Scientist: The target is YheE from Bacillaceae: MFSHFQYKSVGLKARKPKWEISFFYQGSYYRALYLHDGQFDWFEPAPPESEQEKLQSQIHELMLFHVYEK

The starting nanobody, numbered sequentially along its chain, is: QVQLVESGGGLVQAGGSLRLSCAASGAAANAPIRTWFRQAPGKEREFVAAVLVRYGTTTYLPSVKGRFTISRDNAKNTVYLQMSSLKPEDTAVYYCGGLRELELGKPDGFDYWGQGTQVTVSS

Here is the predicted structure of the unmutated complex.
């Protein structure tokens, strides 16, 4: 479970728009670029590899929901 | 040029099932998000289901959740909508669409559209 999820658009003139996302998880703050197809480019420090699949799945659901919440 | 083609519509009795297909070609085959919308006579177009193609993540219109399942076959560039427990209020023309980019706060304005397939559910 993560908290304080934030996102902002970056690289608006880029060929493949990106979002910068951030959140707090288990006492640590993480940041990543979220690419147009849902791929993550983690800033350092990245979450432990054992946690990444779970975190990414939850973030995918959140990001996809925001496309259609209107 | 048509890059998305829907099929599988028809007439079915309430409680019945149908599977819609959406075959993609050209640039539409690379759309990271594939969607189904529907439009009934006299109503605005309504979102039904979406899939984030790379990861298989899905979301659904609440009224169809548990009855409809969106899925994909990446080898065929085809997205399906399995519809079950159909109701007369599901009667509509069903369209598939594709978003070229995930873009928050932009629920309309898809980059690719099909021509639609009619689904009619009789009571």
């Amino acid at each position: 479970m993560f908290s304080h999820f934030q996102y902002k658009s970056v690289g608006l003139k880029a060929r493949k728009p990106k979002w910068e996302i951030s959140f707090f998880y288990q006492g640590s703050y993480y940041r990543a670029l979220y690419l147009h197809d849902g791929q993550f480019d983690w800033f350092e420090p990245a979450p432990p590899e054992s946690e990444q699949e779970k975190l990414q799945s939850q973030i995918h659901e959140l990001m996809l929901f925001h496309v259609y919440e209107k | 040029q048509v890059q998305l083609v829907e099929s599988g519509g028809g007439l079915v009795q309430a409680g019945g099932s149908l599977r819609l297909s959406c075959a993609a070609s050209g640039a539409a085959a690379n759309a990271p998000i594939r969607t189904w919308f529907r439009q009934a006579p006299g109503k605005e177009r309504e979102f039904v289901a979406a899939v984030l193609v790379r990861y298989g993540t899905t979301t659904y219109l609440p009224s169809v959740k548990g009855r409809f399942t969106i899925s994909r076959d990446n080898a065929k560039n085809t997205v399906y909508l399995q519809m079950s427990s159909l109701k007369p209020e599901d009667t509509a023309v069903y369209y598939c669409g594709g978003l070229r980019e995930l873009e928050l706060g932009k629920p309309d304005g898809f980059d690719y559209w099909g021509q639609g397939t009619q689904v009619t559910v009789s009571s």

How does it sit?

Colleague: Every structure and every verdict on binding here is computed, not measured. The nanobody lies against a target helix, with CDR2 on H60, E61 and L64, while its T35, F47 and A50 gather around target Y68. CDR3 reaches the target's strands and loops, where binder L102 pairs backbones with H36 and binder L104 lies among Y7, W19 and the helix. Each mutant is compared with the incumbent, the best design so far.

Scientist: What does R100→I/E103→D do in CDR3?

Colleague: It is predicted to be harmless, with no gain, so the start remains the incumbent. Before and after, position 100 only grazes target H36 and position 103 only grazes W19. Such peripheral side chains probably contribute little.

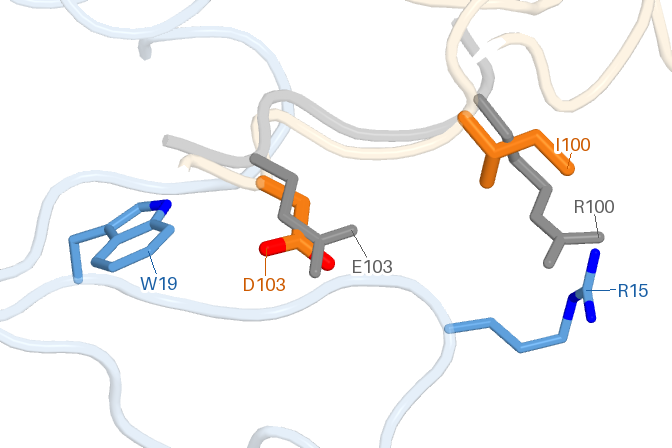
R100→I/E103→D near target R15 and W19, with old side chains gray, new ones orange and target residues blue. Only one of the repeated predictions is pictured each time, with dashes for its possible hydrogen bonds; the description keeps to bonds found in a majority of the models.

Scientist: And P107→S/F110→Q, further along CDR3?

Colleague: This pair is expected to enhance affinity and becomes the incumbent. Proline rested against target K70, whereas serine lies against Y68. Phenylalanine hardly reached Y68, but glutamine hydrogen-bonds to it. A polar partner plausibly suits that tyrosine's hydroxyl, though neither mutation can be credited separately.

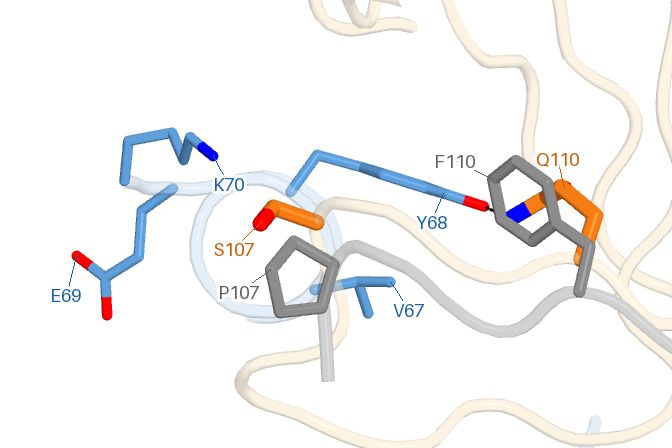
P107→S/F110→Q beside target V67, Y68 and K70.

Scientist: What about Y55→R/L102→R, in CDR2 and CDR3?

Colleague: It is predicted to be very harmful, and no reliable complex emerges. The tyrosine covered target G38, Q39 and H60, and the leucine lay against Y34, H36 and V67. Long, charged arginines may fit these surfaces poorly, but either could be responsible.

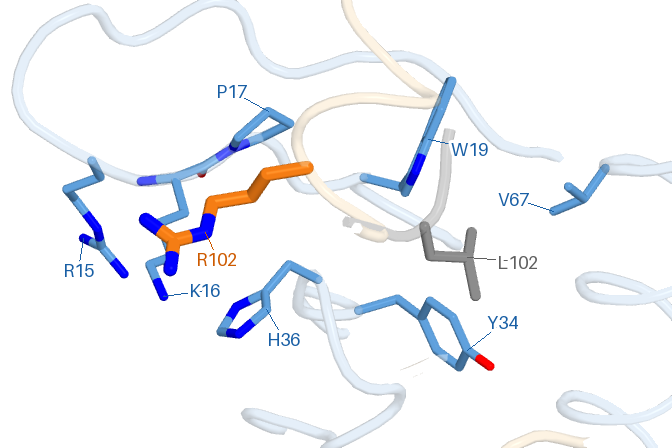
L102→R, overlaid on the earlier pose, near target Y34, H36 and V67.

Scientist: How does L99→Q fare, at the base of CDR3?

Colleague: It ranks worse and is dropped. Leucine only brushed target V67 and Y68, and glutamine adds a hydrogen bond to Y68. However, binder Q110 loses its own bond to Y68, G105 loses its backbone bond to target H66, and I33 leaves target L64. The new bond apparently costs more than it brings.

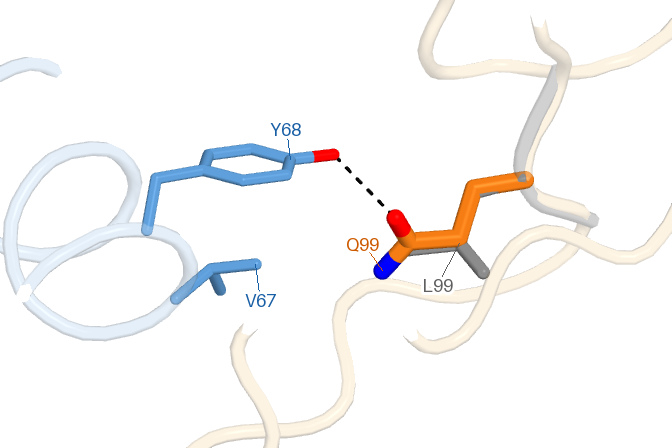
L99→Q beside target V67 and Y68.

Scientist: And L102→I?

Colleague: Predicted affinity is about unchanged, so the incumbent stays. Isoleucine keeps the backbone bond to target H36 and the packing against Y34 and H36, while exchanging V67 for D37. Binder I33 picks up V67, and G105 loses its bond to H66. Either hydrophobic shape seems to serve.

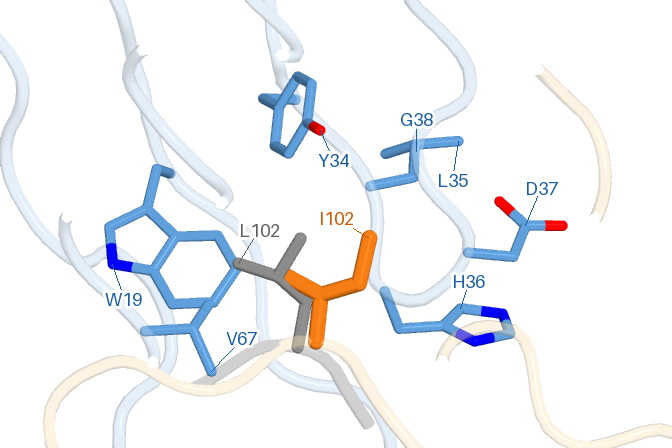
L102→I among target Y34, H36, D37 and V67.

Scientist: What happens with L52→S/E103→Q/L104→I/K106→A?

Colleague: The calculation strongly disfavors it and finds no dependable pose. In CDR2, L52 leaned on target H60. In CDR3, E103 was peripheral, L104 sat among target Y7, W19, M63, H66 and V67, and K106 bonded to V67 through its backbone. Shrinking one leucine and reshaping the other could spoil the packing, but no single cause is isolated.

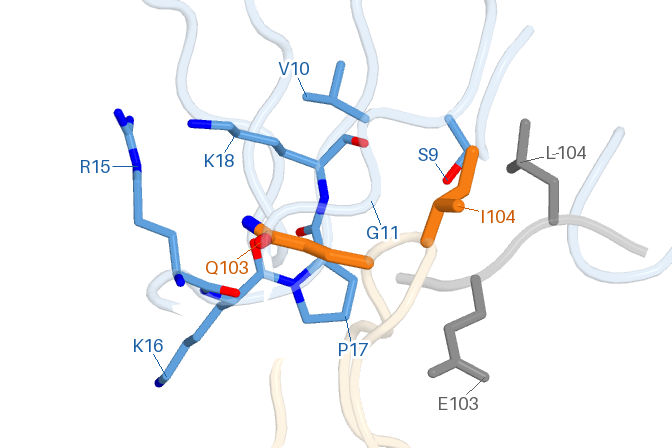
E103→Q/L104→I, overlaid on the earlier pose, near target R15, K16 and P17.

Scientist: And Y55→L/S107→D?

Colleague: It is expected to reduce affinity sharply, leaving no trustworthy pose. Leucine removes the aromatic ring from target G38, Q39 and H60, while aspartate brings a charge to where serine met Y68. Either might be the problem.

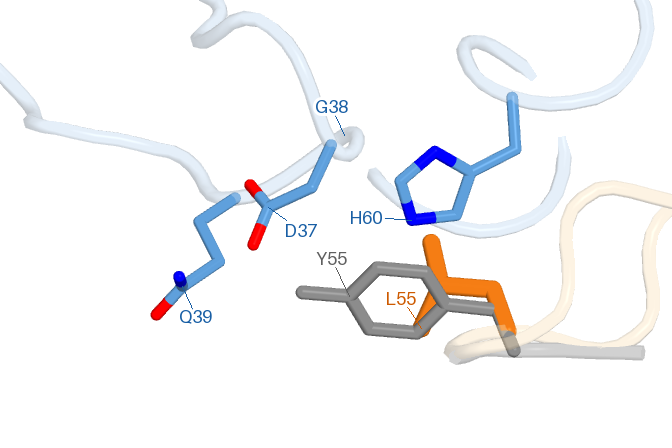
Y55→L, overlaid on the earlier pose, near target G38, Q39 and H60.

Scientist: What of T57→S/L99→Q/E101→Y/L102→I?

Colleague: This mutant is predicted to bind more tightly, and all four mutations carry forward. In CDR3, Y101 adds target K16 to the P17 and H36 that glutamate touched. I102 gains a hydrogen bond to W19 involving the backbone, and Q99 bonds to Y68 as Q110 lets go. In CDR2, the smaller serine keeps target H60 but loses E61 and L64.

Scientist: Can you separate their contributions?

Colleague: Only partly. Alone, Q99 ranked worse and I102 made no difference. A broad tyrosine ring against the target's loops is an appealing explanation, but the serine or the combination could matter too.

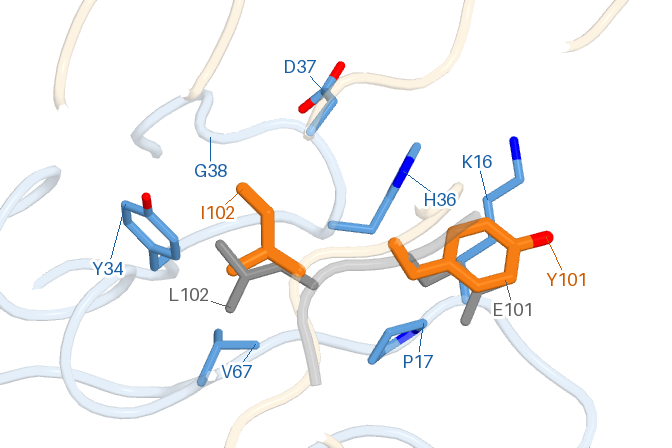
E101→Y/L102→I beside target K16, P17, Y34 and H36.

Scientist: Does E103→V change anything?

Colleague: It ranks about the same and is not kept. Valine rests on target P17 as glutamate did, so the charge seems unnecessary. Binder G105 regains its backbone bond to target H66, without evident benefit.

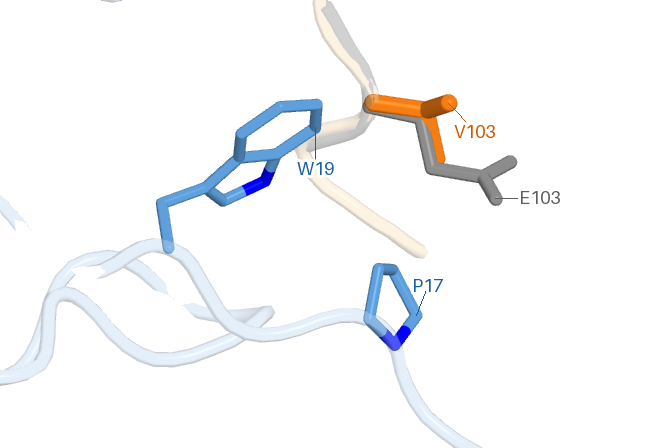
E103→V near target P17 and W19.

Scientist: How about S57→T/T59→N/L104→Y/S107→T?

Colleague: Much weaker binding is predicted. In CDR2, T57 recovers target E61 and L64, but N59 loses F65. In CDR3, Y104 retains target Y7 and W19 but loses M63, H66 and V67, and T107 merely skims Y68. Tyrosine may be too bulky to settle between strands and helix, although the other mutations could share the blame.

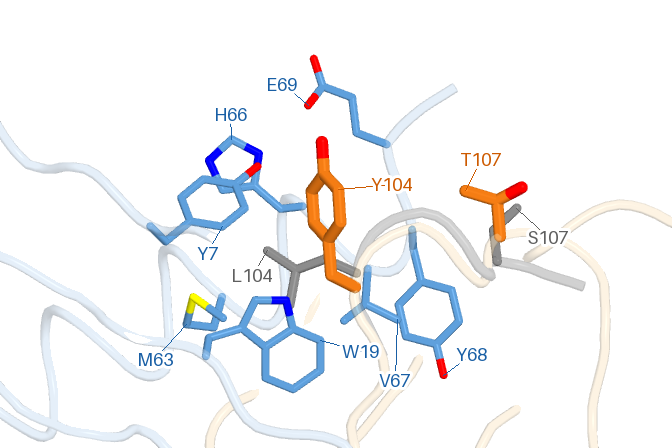
L104→Y/S107→T with target Y7, W19, M63 and Y68.

Scientist: And L104→P?

Colleague: It is predicted to be helpful and becomes the incumbent. Proline keeps target Y7, W19, M63 and H66, giving up V67. The bonds from binder G105 to target H66 and from Q110 to Y68 both return. Proline's compact ring can stack against aromatics and restricts the backbone, so I infer that it holds CDR3 in a suitable shape.

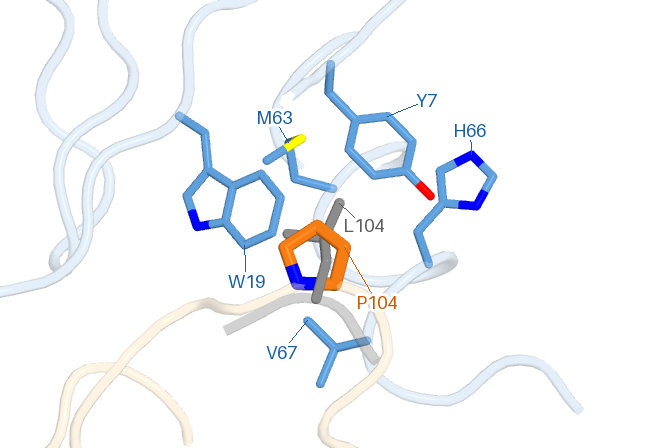
L104→P among target Y7, W19, M63 and H66.

Scientist: What does R54→K/S107→G do?

Colleague: It ranks far worse, with no credible docking. In CDR2, R54 now only brushes target D37 and Q39, and lysine preserves its charge. S107 lies against Y68 and pairs backbones with V67, making it the likelier sensitive site, though this pair cannot settle that.

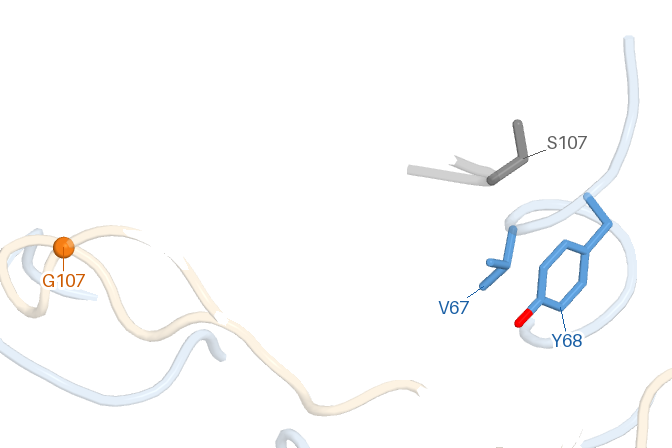
S107→G, overlaid on the earlier pose, beside target V67 and Y68.

Scientist: And P32→V/E103→V?

Colleague: The calculation has no real preference, so the incumbent stands. In CDR1, valine meets target D37 just as proline did. V103 keeps W19 but loses P17, and binder Q110 loses its bond to Y68. Those contacts appear dispensable here.

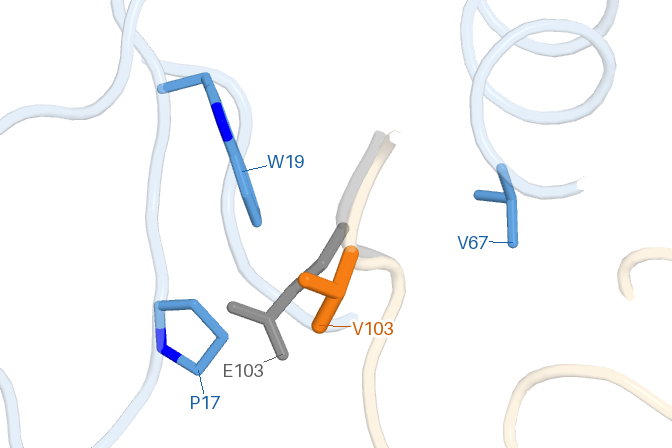
E103→V with target P17, W19 and V67.

Scientist: What about Y55→I/Y101→F/I102→V/S107→D?

Colleague: A large loss of affinity is expected, and no convincing pose forms. Y55 packed against target H60 and hydrogen-bonded to the G38 backbone, which an isoleucine side chain cannot do. Phenylalanine removes a hydroxyl near target K16, P17 and H36, valine offers Y34 less surface, and aspartate again puts charge by Y68. Their effects cannot be separated.

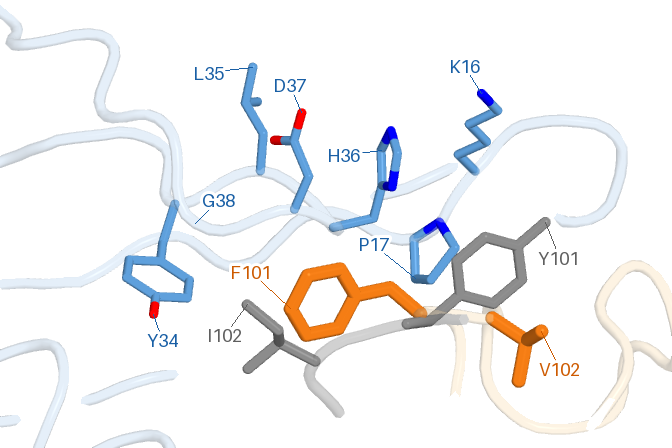
Y101→F/I102→V, overlaid on the earlier pose, near target K16, P17, Y34 and H36.

Scientist: And S107→G alone?

Colleague: It is strongly disfavored by the calculation, again without a reliable pose, which suffices to explain the result with R54→K. Glycine could in principle still bond to the target V67 backbone, but it has no side chain to lay against Y68. It is also more flexible than serine or the original proline, so the loop may lose its shape.

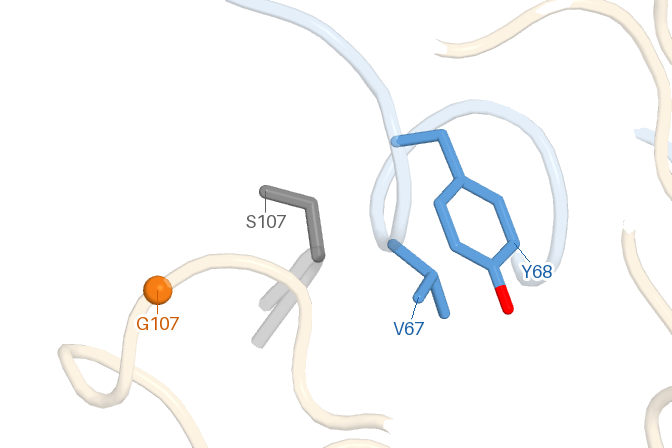
S107→G alone, overlaid on the earlier pose, next to target V67 and Y68.

Scientist: How does Y55→L/S57→Y/T59→L/P104→V compare?

Colleague: It is predicted to bind far more weakly. L55 keeps target H60 but loses G38 and its hydrogen bond. Y57 trades target E61 for the target's own S57, L59 adds Y68, and V104 loses M63. Binder I33, A50 and Q110 also lose contacts with the helix. The larger CDR2 side chains may displace the nanobody, but losing Y55 or P104 could matter as much.

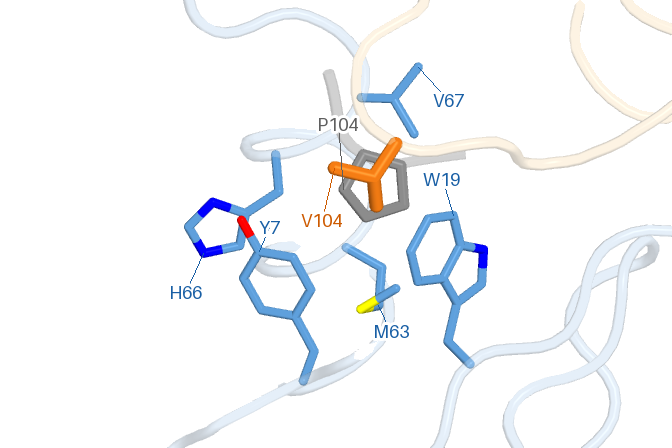
P104→V among target Y7, W19, M63 and H66.

Scientist: And N30→S/S107→G?

Colleague: This pair is predicted to be severely harmful, with the pose left uncertain. N30, in CDR1, has no lasting contact with the target. Removing the serine beside target V67 and Y68 already had this effect alone, and S30 does not rescue it.

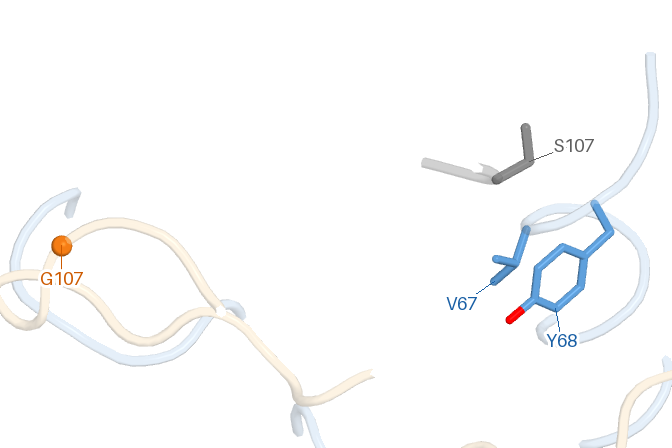
S107→G from this pair, overlaid on the earlier pose, by target V67 and Y68.

Scientist: What about N30→S by itself?

Colleague: It is predicted to be harmless but no better, and is not kept. Neither asparagine nor serine steadily touches the target, which fits the lack of effect.

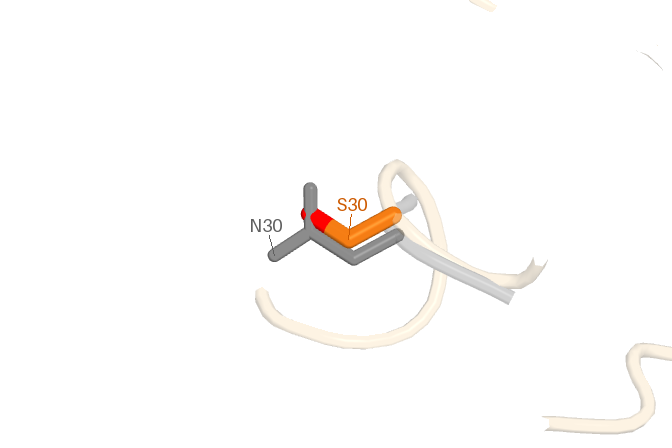
N30→S, with no target residue close enough to draw.

Scientist: Which design comes out best overall?

Colleague: The one carrying T57→S/L99→Q/E101→Y/L102→I/L104→P/P107→S/F110→Q. It ranks far better than the start, though its predicted interface is only moderately confident. Its sequence is: QVQLVESGGGLVQAGGSLRLSCAASGAAANAPIRTWFRQAPGKEREFVAAVLVRYGSTTYLPSVKGRFTISRDNAKNTVYLQMSSLKPEDTAVYYCGGQRYIEPGKSDGQDYWGQGTQVTVSS

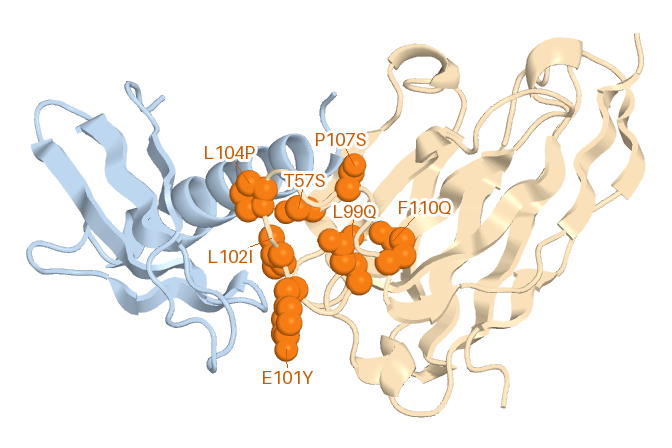
The final complex, with the target pale blue, the binder pale orange and the side chains that differ from the start as orange spheres.

Scientist: So what does this target want from a binder?

Colleague: The predictions favor a CDR3 that spans the target's strands and helix, making backbone bonds to H36, H66 and V67. Binder position 104 does best with compact proline against target Y7, W19, M63 and H66. Position 102 takes leucine or isoleucine beside Y34 and H36. Target Y68 is surrounded by binder I33, T35, F47, A50 and S107, with Q99 and Q110 as polar partners. Those glutamines, like tyrosine at 101 and serine at 57, are favored only as parts of combinations. Binder positions 30, 32, 100 and 103 tolerate the substitutions tried.

The clearest thing to avoid is glycine at 107. More tentatively, since the evidence comes from combined mutations, the predictions favor keeping Y55 over target G38 and H60, and avoiding charge at 102 or 107 and bulky rings at 57 or 104.